# Mutating a minibinder against a MarR family regulator

The target was a MarR family transcriptional regulator from Hyphomicrobiales.

Target sequence: MTTTTETTKRDAAFTVSRVINMLRTLSPDMPMQQADVLFQVVLYPGLTMADICKRTGLSQSSVSRNVSAMSKFHRLGKPGLDLVEAVIDPREPRRRLIFLTTHGKAFITKLLRNVDAEYSVDKETDARLEIERMHEEAMAKEETSSTRGRAKRPQ

Starting binder sequence: SEVLEEKGEEAKDLYLEYLELEAKGESSDAVMDELFEIFEDFSDEDLDVFDAKMAEVEKEFKAEN

Structure prediction before any mutation:
Amino acid sequence: MTTTTETTKRDAAFTVSRVINMLRTLSPDMPMQQADVLFQVVLYPGLTMADICKRTGLSQSSVSRNVSAMSKFHRLGKPGLDLVEAVIDPREPRRRLIFLTTHGKAFITKLLRNVDAEYSVDKETDARLEIERMHEEAMAKEETSSTRGRAKRPQ
Amino acid sequence: SEVLEEKGEEAKDLYLEYLELEAKGESSDAVMDELFEIFEDFSDEDLDVFDAKMAEVEKEFKAEN
Repeated sequence: MTTTTETTKRDAAFTVSRVINMLRTLSPDMPMQQADVLFQVVLYPGLTMADICKRTGLSQSSVSRNVSAMSKFHRLGKPGLDLVEAVIDPREPRRRLIFLTTHGKAFITKLLRNVDAEYSVDKETDARLEIERMHEEAMAKEETSSTRGRAKRPQ
Repeated sequence: SEVLEEKGEEAKDLYLEYLELEAKGESSDAVMDELFEIFEDFSDEDLDVFDAKMAEVEKEFKAEN
């Protein structure tokens, strides 16, 4: 092997095979649905659960199942893959936005560098920092101004 | 299961509200997040049962709309 500039059609197949093998090493029986959900989060950091349903065509239960399995803790406290996490939207606290975890960023970076050696998850990092900035702004605004919130359904 | 018996009707009501909001083209984010919170207490078996029930609910919703 001399350089990457001599890539052939066979090299593309090896690259995809390597990506698939890395996913299988992470989760030996990873459902294709789960990989689909994972990559929606990679492509669009900060998606809501509803957004994921629309983009994948999966049911709410399927999206919940897959997101839970890829979270730090699966439903009922079981260990998950620790690839994604839900963050409360500071603009709409009833809403959660789905981002990659630190482990998820490291894995995705390693995974996608099989395709693009210079791949970076910087876009994902910027999105999370933006949300944190909005959260800090909301807290500062609440401290210095009147409290005003929208009505919520009673519980 | 007991969780499904206890929270299944609330989850169904949220699912119906979701269907209504989607039919109107309105945001369903808040309803979906409430539903997701309930799902965190469901086992995989509970989710399978719920999915089967909601397939029936969705058929009835589409027949009426």

Every structure and outcome here reflects a prediction model's reading of the interface, and none was measured in a laboratory.

## Round 1: M32Y

M32Y, in binder helix 2, was predicted to diminish binding relative to the starting design, which served as the reference until a variant improved on it. M32 had rested against target A50 and Q60, and with tyrosine there the model could not place the binder reliably. A rigid ring may fit poorly where a flexible methionine can adapt. The mutation was dropped.

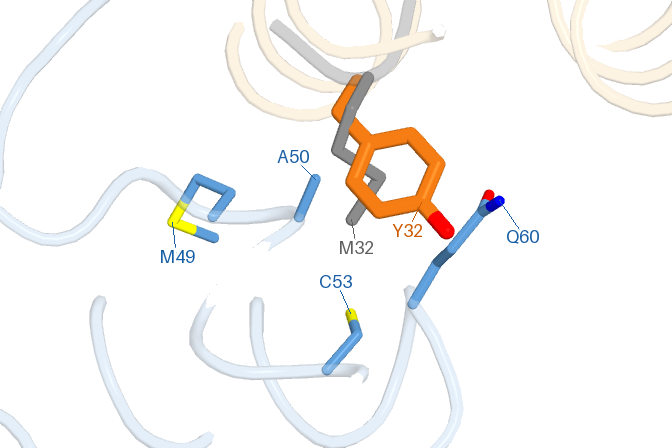
M32Y near target M49, A50, C53 and Q60, with the old side chain gray, the new one orange and target residues blue. Here and below, any dashes link polar atoms that lie close in one sampled model; a bond that most other predictions lack is treated as absent in the text.

## Round 2: D41L

D41L, also in helix 2, left predicted binding about the same and was not kept. Aspartate and leucine each only grazed target L76, apparently too lightly for a hydrophobic side chain to gain anything.

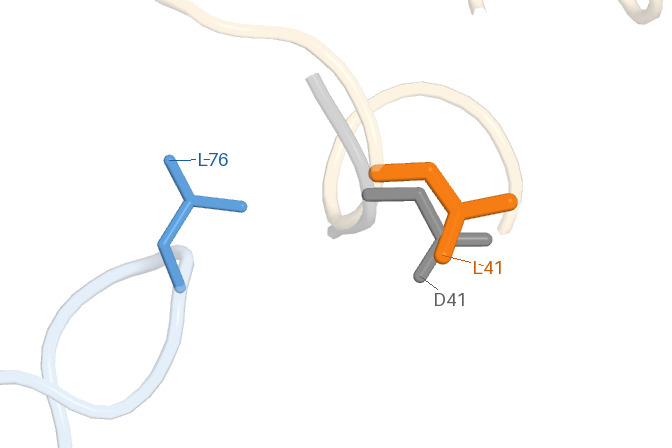
D41L beside target L76.

## Round 3: F42Q and D44Y

Together, F42Q and D44Y were expected to hurt, and both were discarded. F42, in the loop before binder helix 3, had made a backbone hydrogen bond to target R75. D44, in helix 3, had formed salt bridges with target R65 and R75. The variant's position was uncertain. Losing the charge pairing was a plausible cause, but the two mutations could not be judged separately.

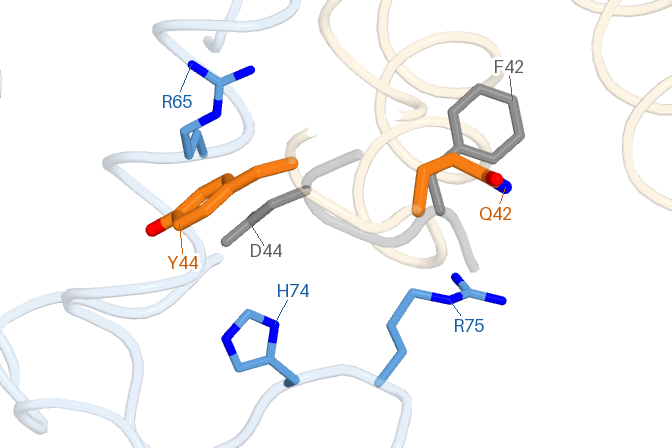
D44Y and F42Q with target R65, H74 and R75.

## Round 4: L47E

With L47E in helix 3, the binder was less likely to bind, by the model. L47 had lain against target S61, R65 and R75, whereas the variant gave no dependable arrangement. An acid near arginines looks attractive, but arginine also has a hydrocarbon stem, which leucine may cover better. The reference kept L47.

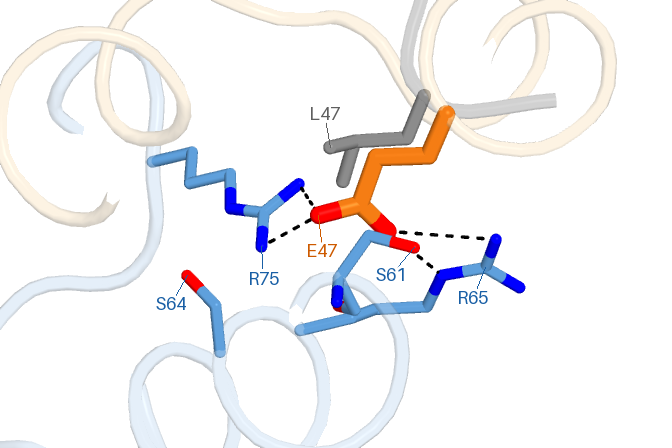
L47E among target S61, S64, R65 and R75.

## Round 5: D44I

The D44I variant was predicted to bind more weakly and was set aside. Isoleucine cannot replace aspartate's salt bridges to target R65 and R75, and the model lost confidence in the complex. Unlike round 3, this isolated position 44 and suggested that its charge mattered.

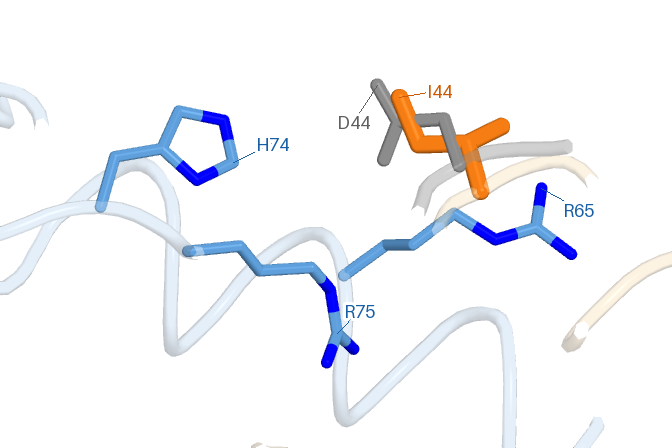
D44I with target R65, H74 and R75.

## Round 6: D44Q

D44Q was expected to hurt as well, so D44 stayed. Glutamine can form hydrogen bonds but offers no negative charge to target R65 and R75, and the binder's placement was again doubtful. Polarity alone seemed insufficient.

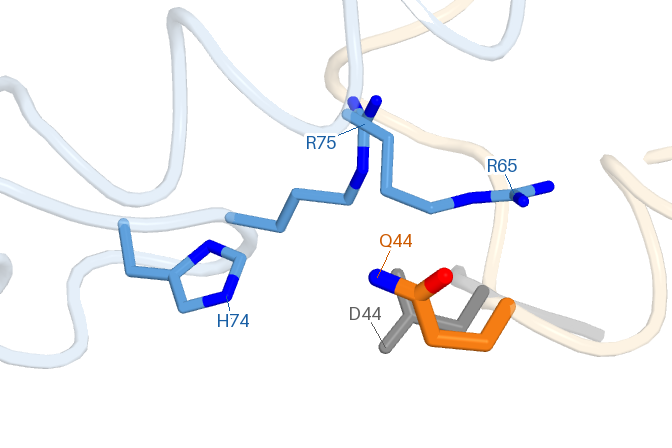
D44Q near target R65, H74 and R75.

## Round 7: D51Y

D51Y, in binder helix 3, was predicted to diminish binding and was rejected. The aspartate had touched target S61 and hydrogen-bonded to it. A short carboxylate suits a serine hydroxyl, and tyrosine may have been too bulky, though no trustworthy structure emerged to confirm that.

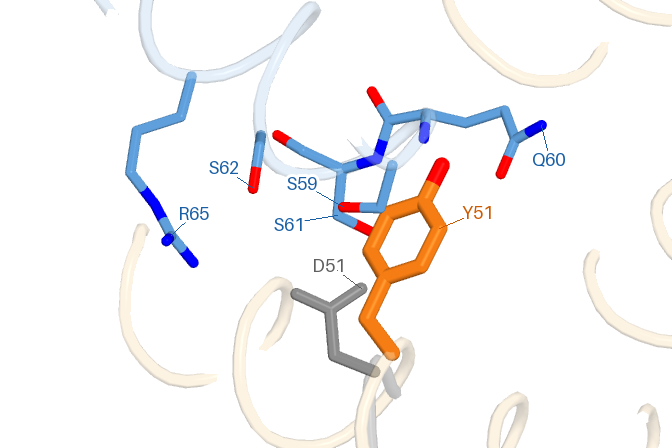
D51Y laid onto the reference pose, with target S59, Q60, S61, S62 and R65.

## Round 8: F36W and D51S

Combining F36W in helix 2 with D51S in helix 3 made binding less likely, by the model. F36 had sat against target M49 and S64, and binder D51 had hydrogen-bonded to target S61. The variant could not be positioned with confidence. The larger ring, the lost carboxylate or both could have been responsible, and neither mutation was kept.

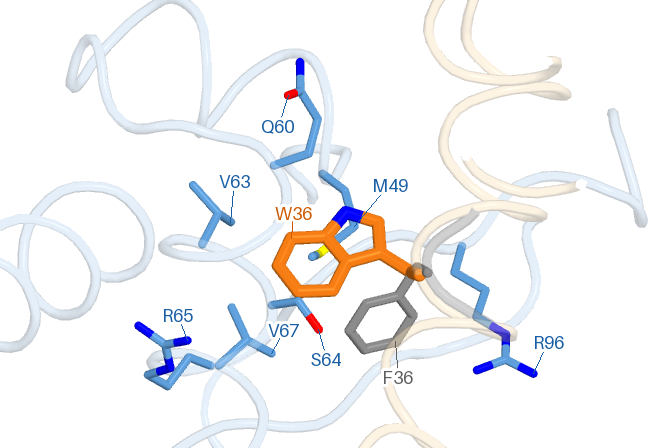
F36W laid onto the reference pose, with nearby target residues including M49, V63, S64 and V67.

## Round 9: E22Y and L47W

A binder carrying E22Y and L47W was predicted to bind more weakly, leaving the reference in place. E22Y removed the helix 1 charge that had paired with target K54, while L47W put a large ring where leucine had met target S61, R65 and R75. Either might have been disruptive, and the modelled complex was too uncertain to say which.

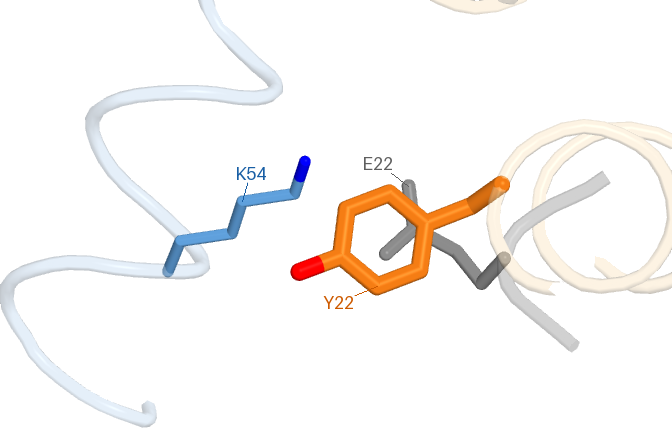
E22Y laid onto the reference pose, beside target K54.

## Round 10: D41E

D41E made no appreciable difference to predicted binding and was not adopted. The longer acid still only brushed target L76, and elsewhere binder L35 lost its contact with target Q60 without evident cost. Taken with round 2, this suggested a tolerant position at the edge of the interface.

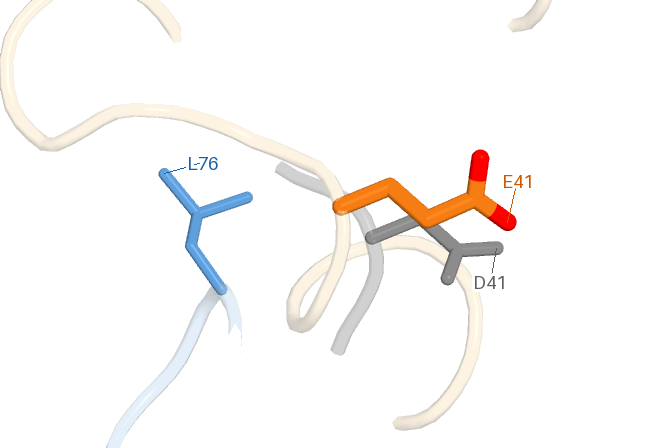
D41E beside target L76.

## Round 11: L14Y and L47N

The pair L14Y and L47N was expected to hurt and was dropped. L14, in helix 1, had no consistent target contact, whereas L47 had lain against target S61, R65 and R75. The model found no convincing placement for the variant. Replacing L47 with polar asparagine was the likelier cause, although an effect of L14Y on the binder's fold could not be excluded.

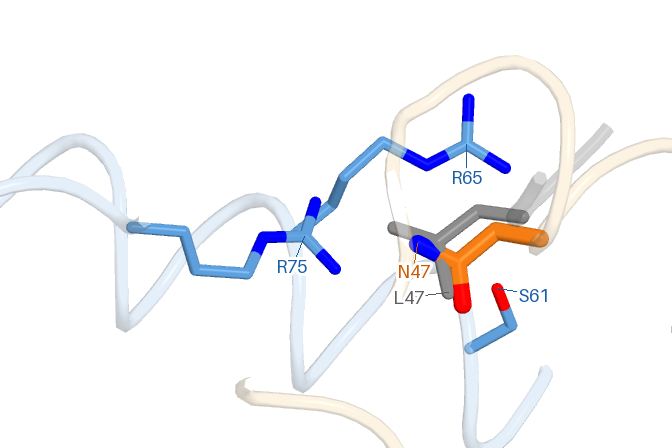
L47N with target S61, R65 and R75.

## Round 12: A30I

A30I, in helix 2, was predicted to boost binding, and this variant became the reference. Alanine had scarcely reached target R94, but isoleucine settled against both E92 and R94 in a target loop. The larger hydrophobic side chain probably covered the nonpolar stems of these charged residues. Elsewhere, binder D44 gained a backbone hydrogen bond to target R65, while binder Y18 and D33 lost their packing against target Q60 and R95, respectively.

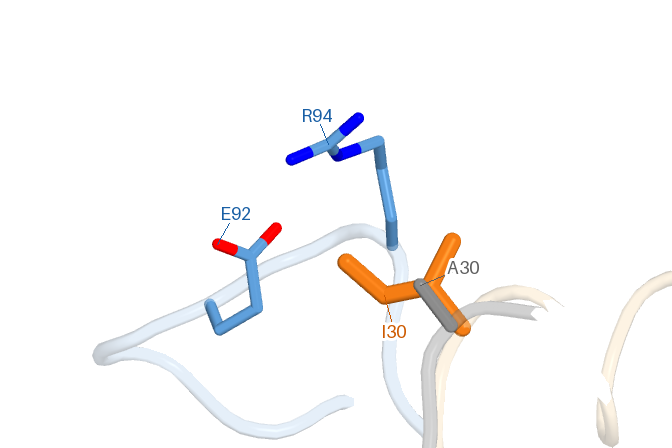
A30I with target E92 and R94.

## Round 13: D44L

Added to the A30I reference, D44L was predicted to diminish binding sharply and was discarded. D44 had provided salt bridges to target R65 and R75 and a backbone hydrogen bond to R65. With leucine, no reliable complex emerged, again pointing to a need for charge. Because the reference had changed, the larger drop did not show that leucine was worse than isoleucine or glutamine.

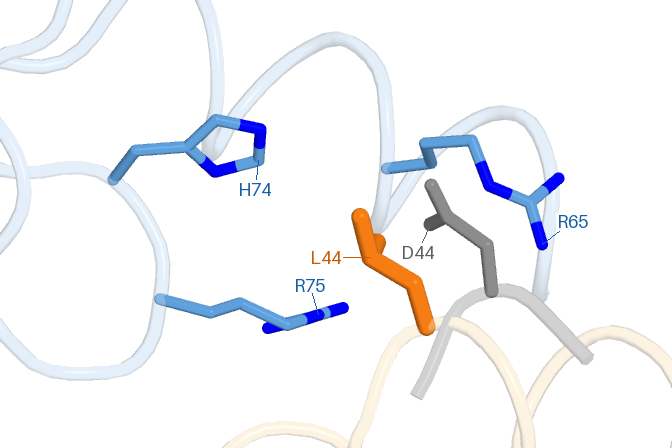
D44L near target R65, H74 and R75.

## Round 14: F36Y and D48Y

With F36Y and D48Y, the binder was far less likely to bind, by the model, and neither was retained. In the reference, F36 nestled among target M49, Q60, V63 and S64, and D48 in helix 3 formed a salt bridge with target R65. The variant's placement was unresolved. Burying a hydroxyl in a partly hydrophobic patch could have been costly, as could removing an arginine's acidic partner.

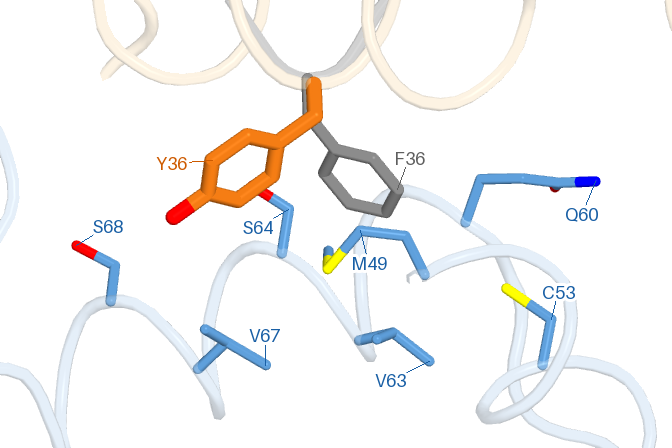
F36Y among target residues including M49, Q60, V63 and S64.

## Round 15: Y15F and E40V

Y15F in helix 1 and E40V in helix 2 were together expected to help, and both joined A30I in the reference. F15 leaned on target Q60 as Y15 had. E40 had paired with target R96 in the starting design but by now only skimmed target S68, R75 and L76, and V40 similarly skimmed R75 and L76. Binder D51 lost its hydrogen bond to target S61. These contacts did not explain the gain, and neither mutation could be credited alone.

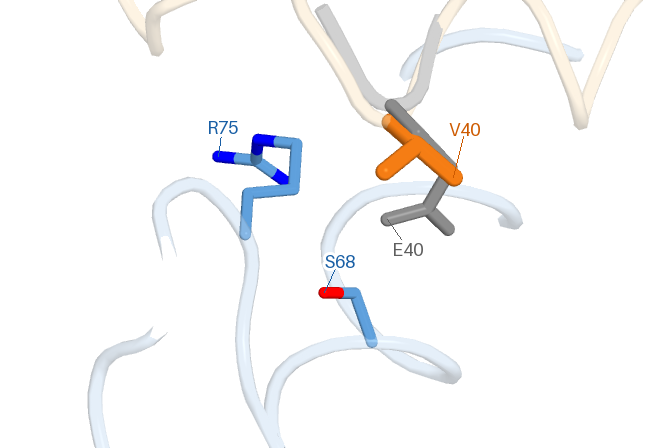
E40V with target S68 and R75.

## Round 16: E37D

Predicted binding was essentially unchanged by E37D in helix 2, so E37 remained. Glutamate had made no lasting target contact, while aspartate formed a salt bridge with target R96. A new ion pair need not bring a net gain, perhaps because both charges give up favorable interactions with water.

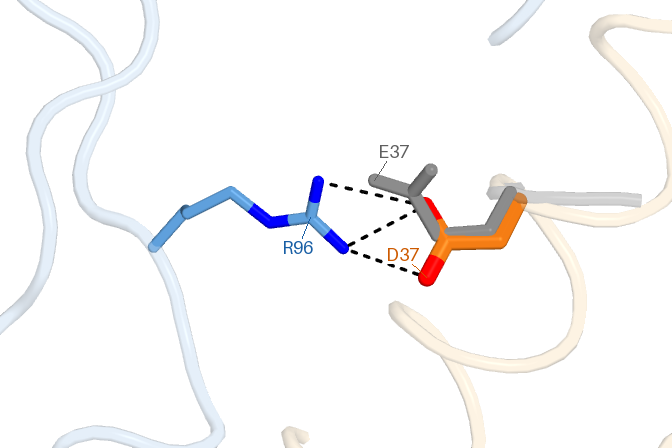
E37D beside target R96.

## Round 17: S28L

The variant with S28L in helix 2 was predicted to bind more tightly and became the reference. Leucine, like serine, made only glancing contact with target A50, so the differences lay elsewhere. Binder M32 gained contact with target V63, binder F36 reached target V67, and binder D51 recovered its hydrogen bond to target S61. In exchange, target Q60 lost its hydrogen bond with Y18 and its contact with F36, and target K54 lost its salt bridge with E22. Leucine favors helices and may have steadied or shifted helix 2, improving its hydrophobic fit indirectly.

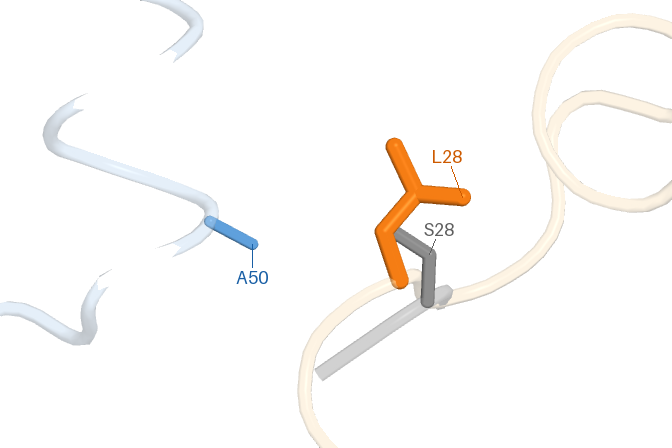
S28L beside target A50.

## Round 18: F39T

F39T, in helix 2, was expected to hurt badly and was rejected. The phenylalanine ring had covered target Q60, S61 and S64. Threonine instead hydrogen-bonded to target R75, including through the backbone. Binder D33, F36 and L47 gained interactions with target R96, S68 and R65, respectively. However, binder F15 left target Q60, binder M32 left target V63, and D44 lost its salt bridge to target R75. The new contacts apparently could not replace a ring that helped seat the binder on the target helix.

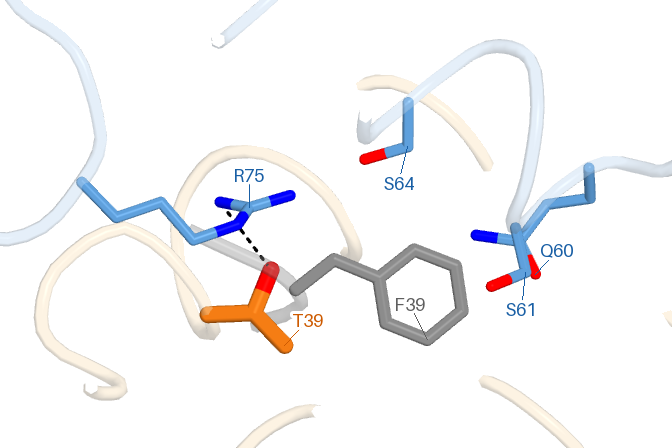
F39T with target Q60, S61, S64 and R75.

## Round 19: A23S

A23S, in helix 1, was expected neither to help nor to hurt, and was not carried forward. Neither alanine nor serine engaged the target consistently, which fit the lack of effect.

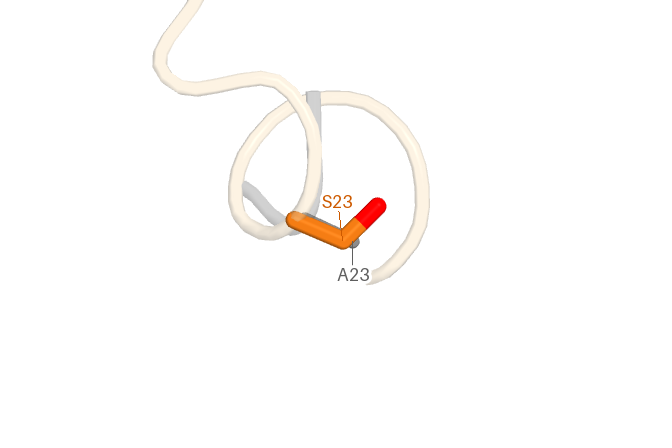
A23S, with no target residue close enough to be drawn.

## The final design and what the target favored

The best design was the reference from round 17, carrying Y15F, S28L, A30I and E40V. It was predicted to bind far more tightly than the starting design, and its interface was modelled with confidence.

Final binder sequence: SEVLEEKGEEAKDLFLEYLELEAKGESLDIVMDELFEIFVDFSDEDLDVFDAKMAEVEKEFKAEN

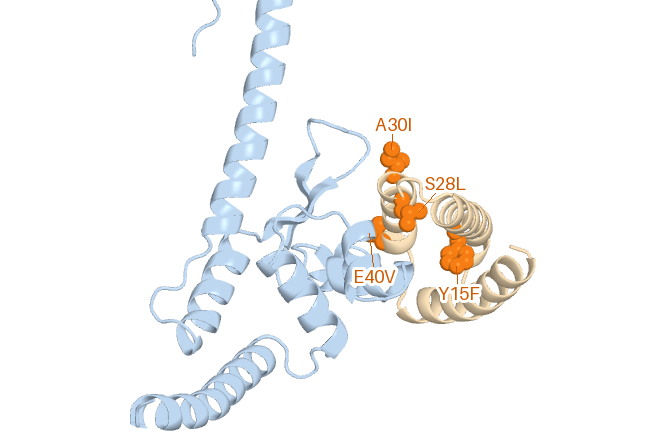
The final complex, with the target pale blue, the binder pale orange and side chains that differ from the start as orange spheres.

The predictions favored a hydrophobic binder face against the target helix containing Q60 to V67 and the neighboring M49, A50 and C53. Flexible M32 and aromatic F36 and F39 formed its center, with F15, Y18 and L35 gathered around target Q60. Tyrosine at 32 and threonine at 39 were each disfavored alone, while tryptophan and tyrosine at 36 appeared only in unfavorable pairs.

Around that center, the predictions favored acids facing the target's arginines. In the final model, binder D44 paired with target R75, D48 with target R65, and D29 with target R95, although D29 also lay near the like-charged target D51. The evidence was strongest for D44, where every uncharged replacement was expected to hurt. Binder D51 supplied a hydrogen bond to target S61 and was preferred over tyrosine.

Arginines also appeared to welcome nonpolar neighbors. Leucine was preferred over glutamate at binder position 47, against target R65 and R75, and isoleucine over alanine at 30, against target E92 and R94. Binder L28 and the combination of F15 and V40 were favored for less clear reasons, while the mutations tried at 23, 37 and 41 mattered little.

Overall, the predictions favored keeping the central phenylalanines and the helix 3 acids while adding aliphatic side chains near the start of helix 2. They argued against crowding established contacts with larger rings, neutralizing D44, or trading the F39 ring for hydrogen bonds.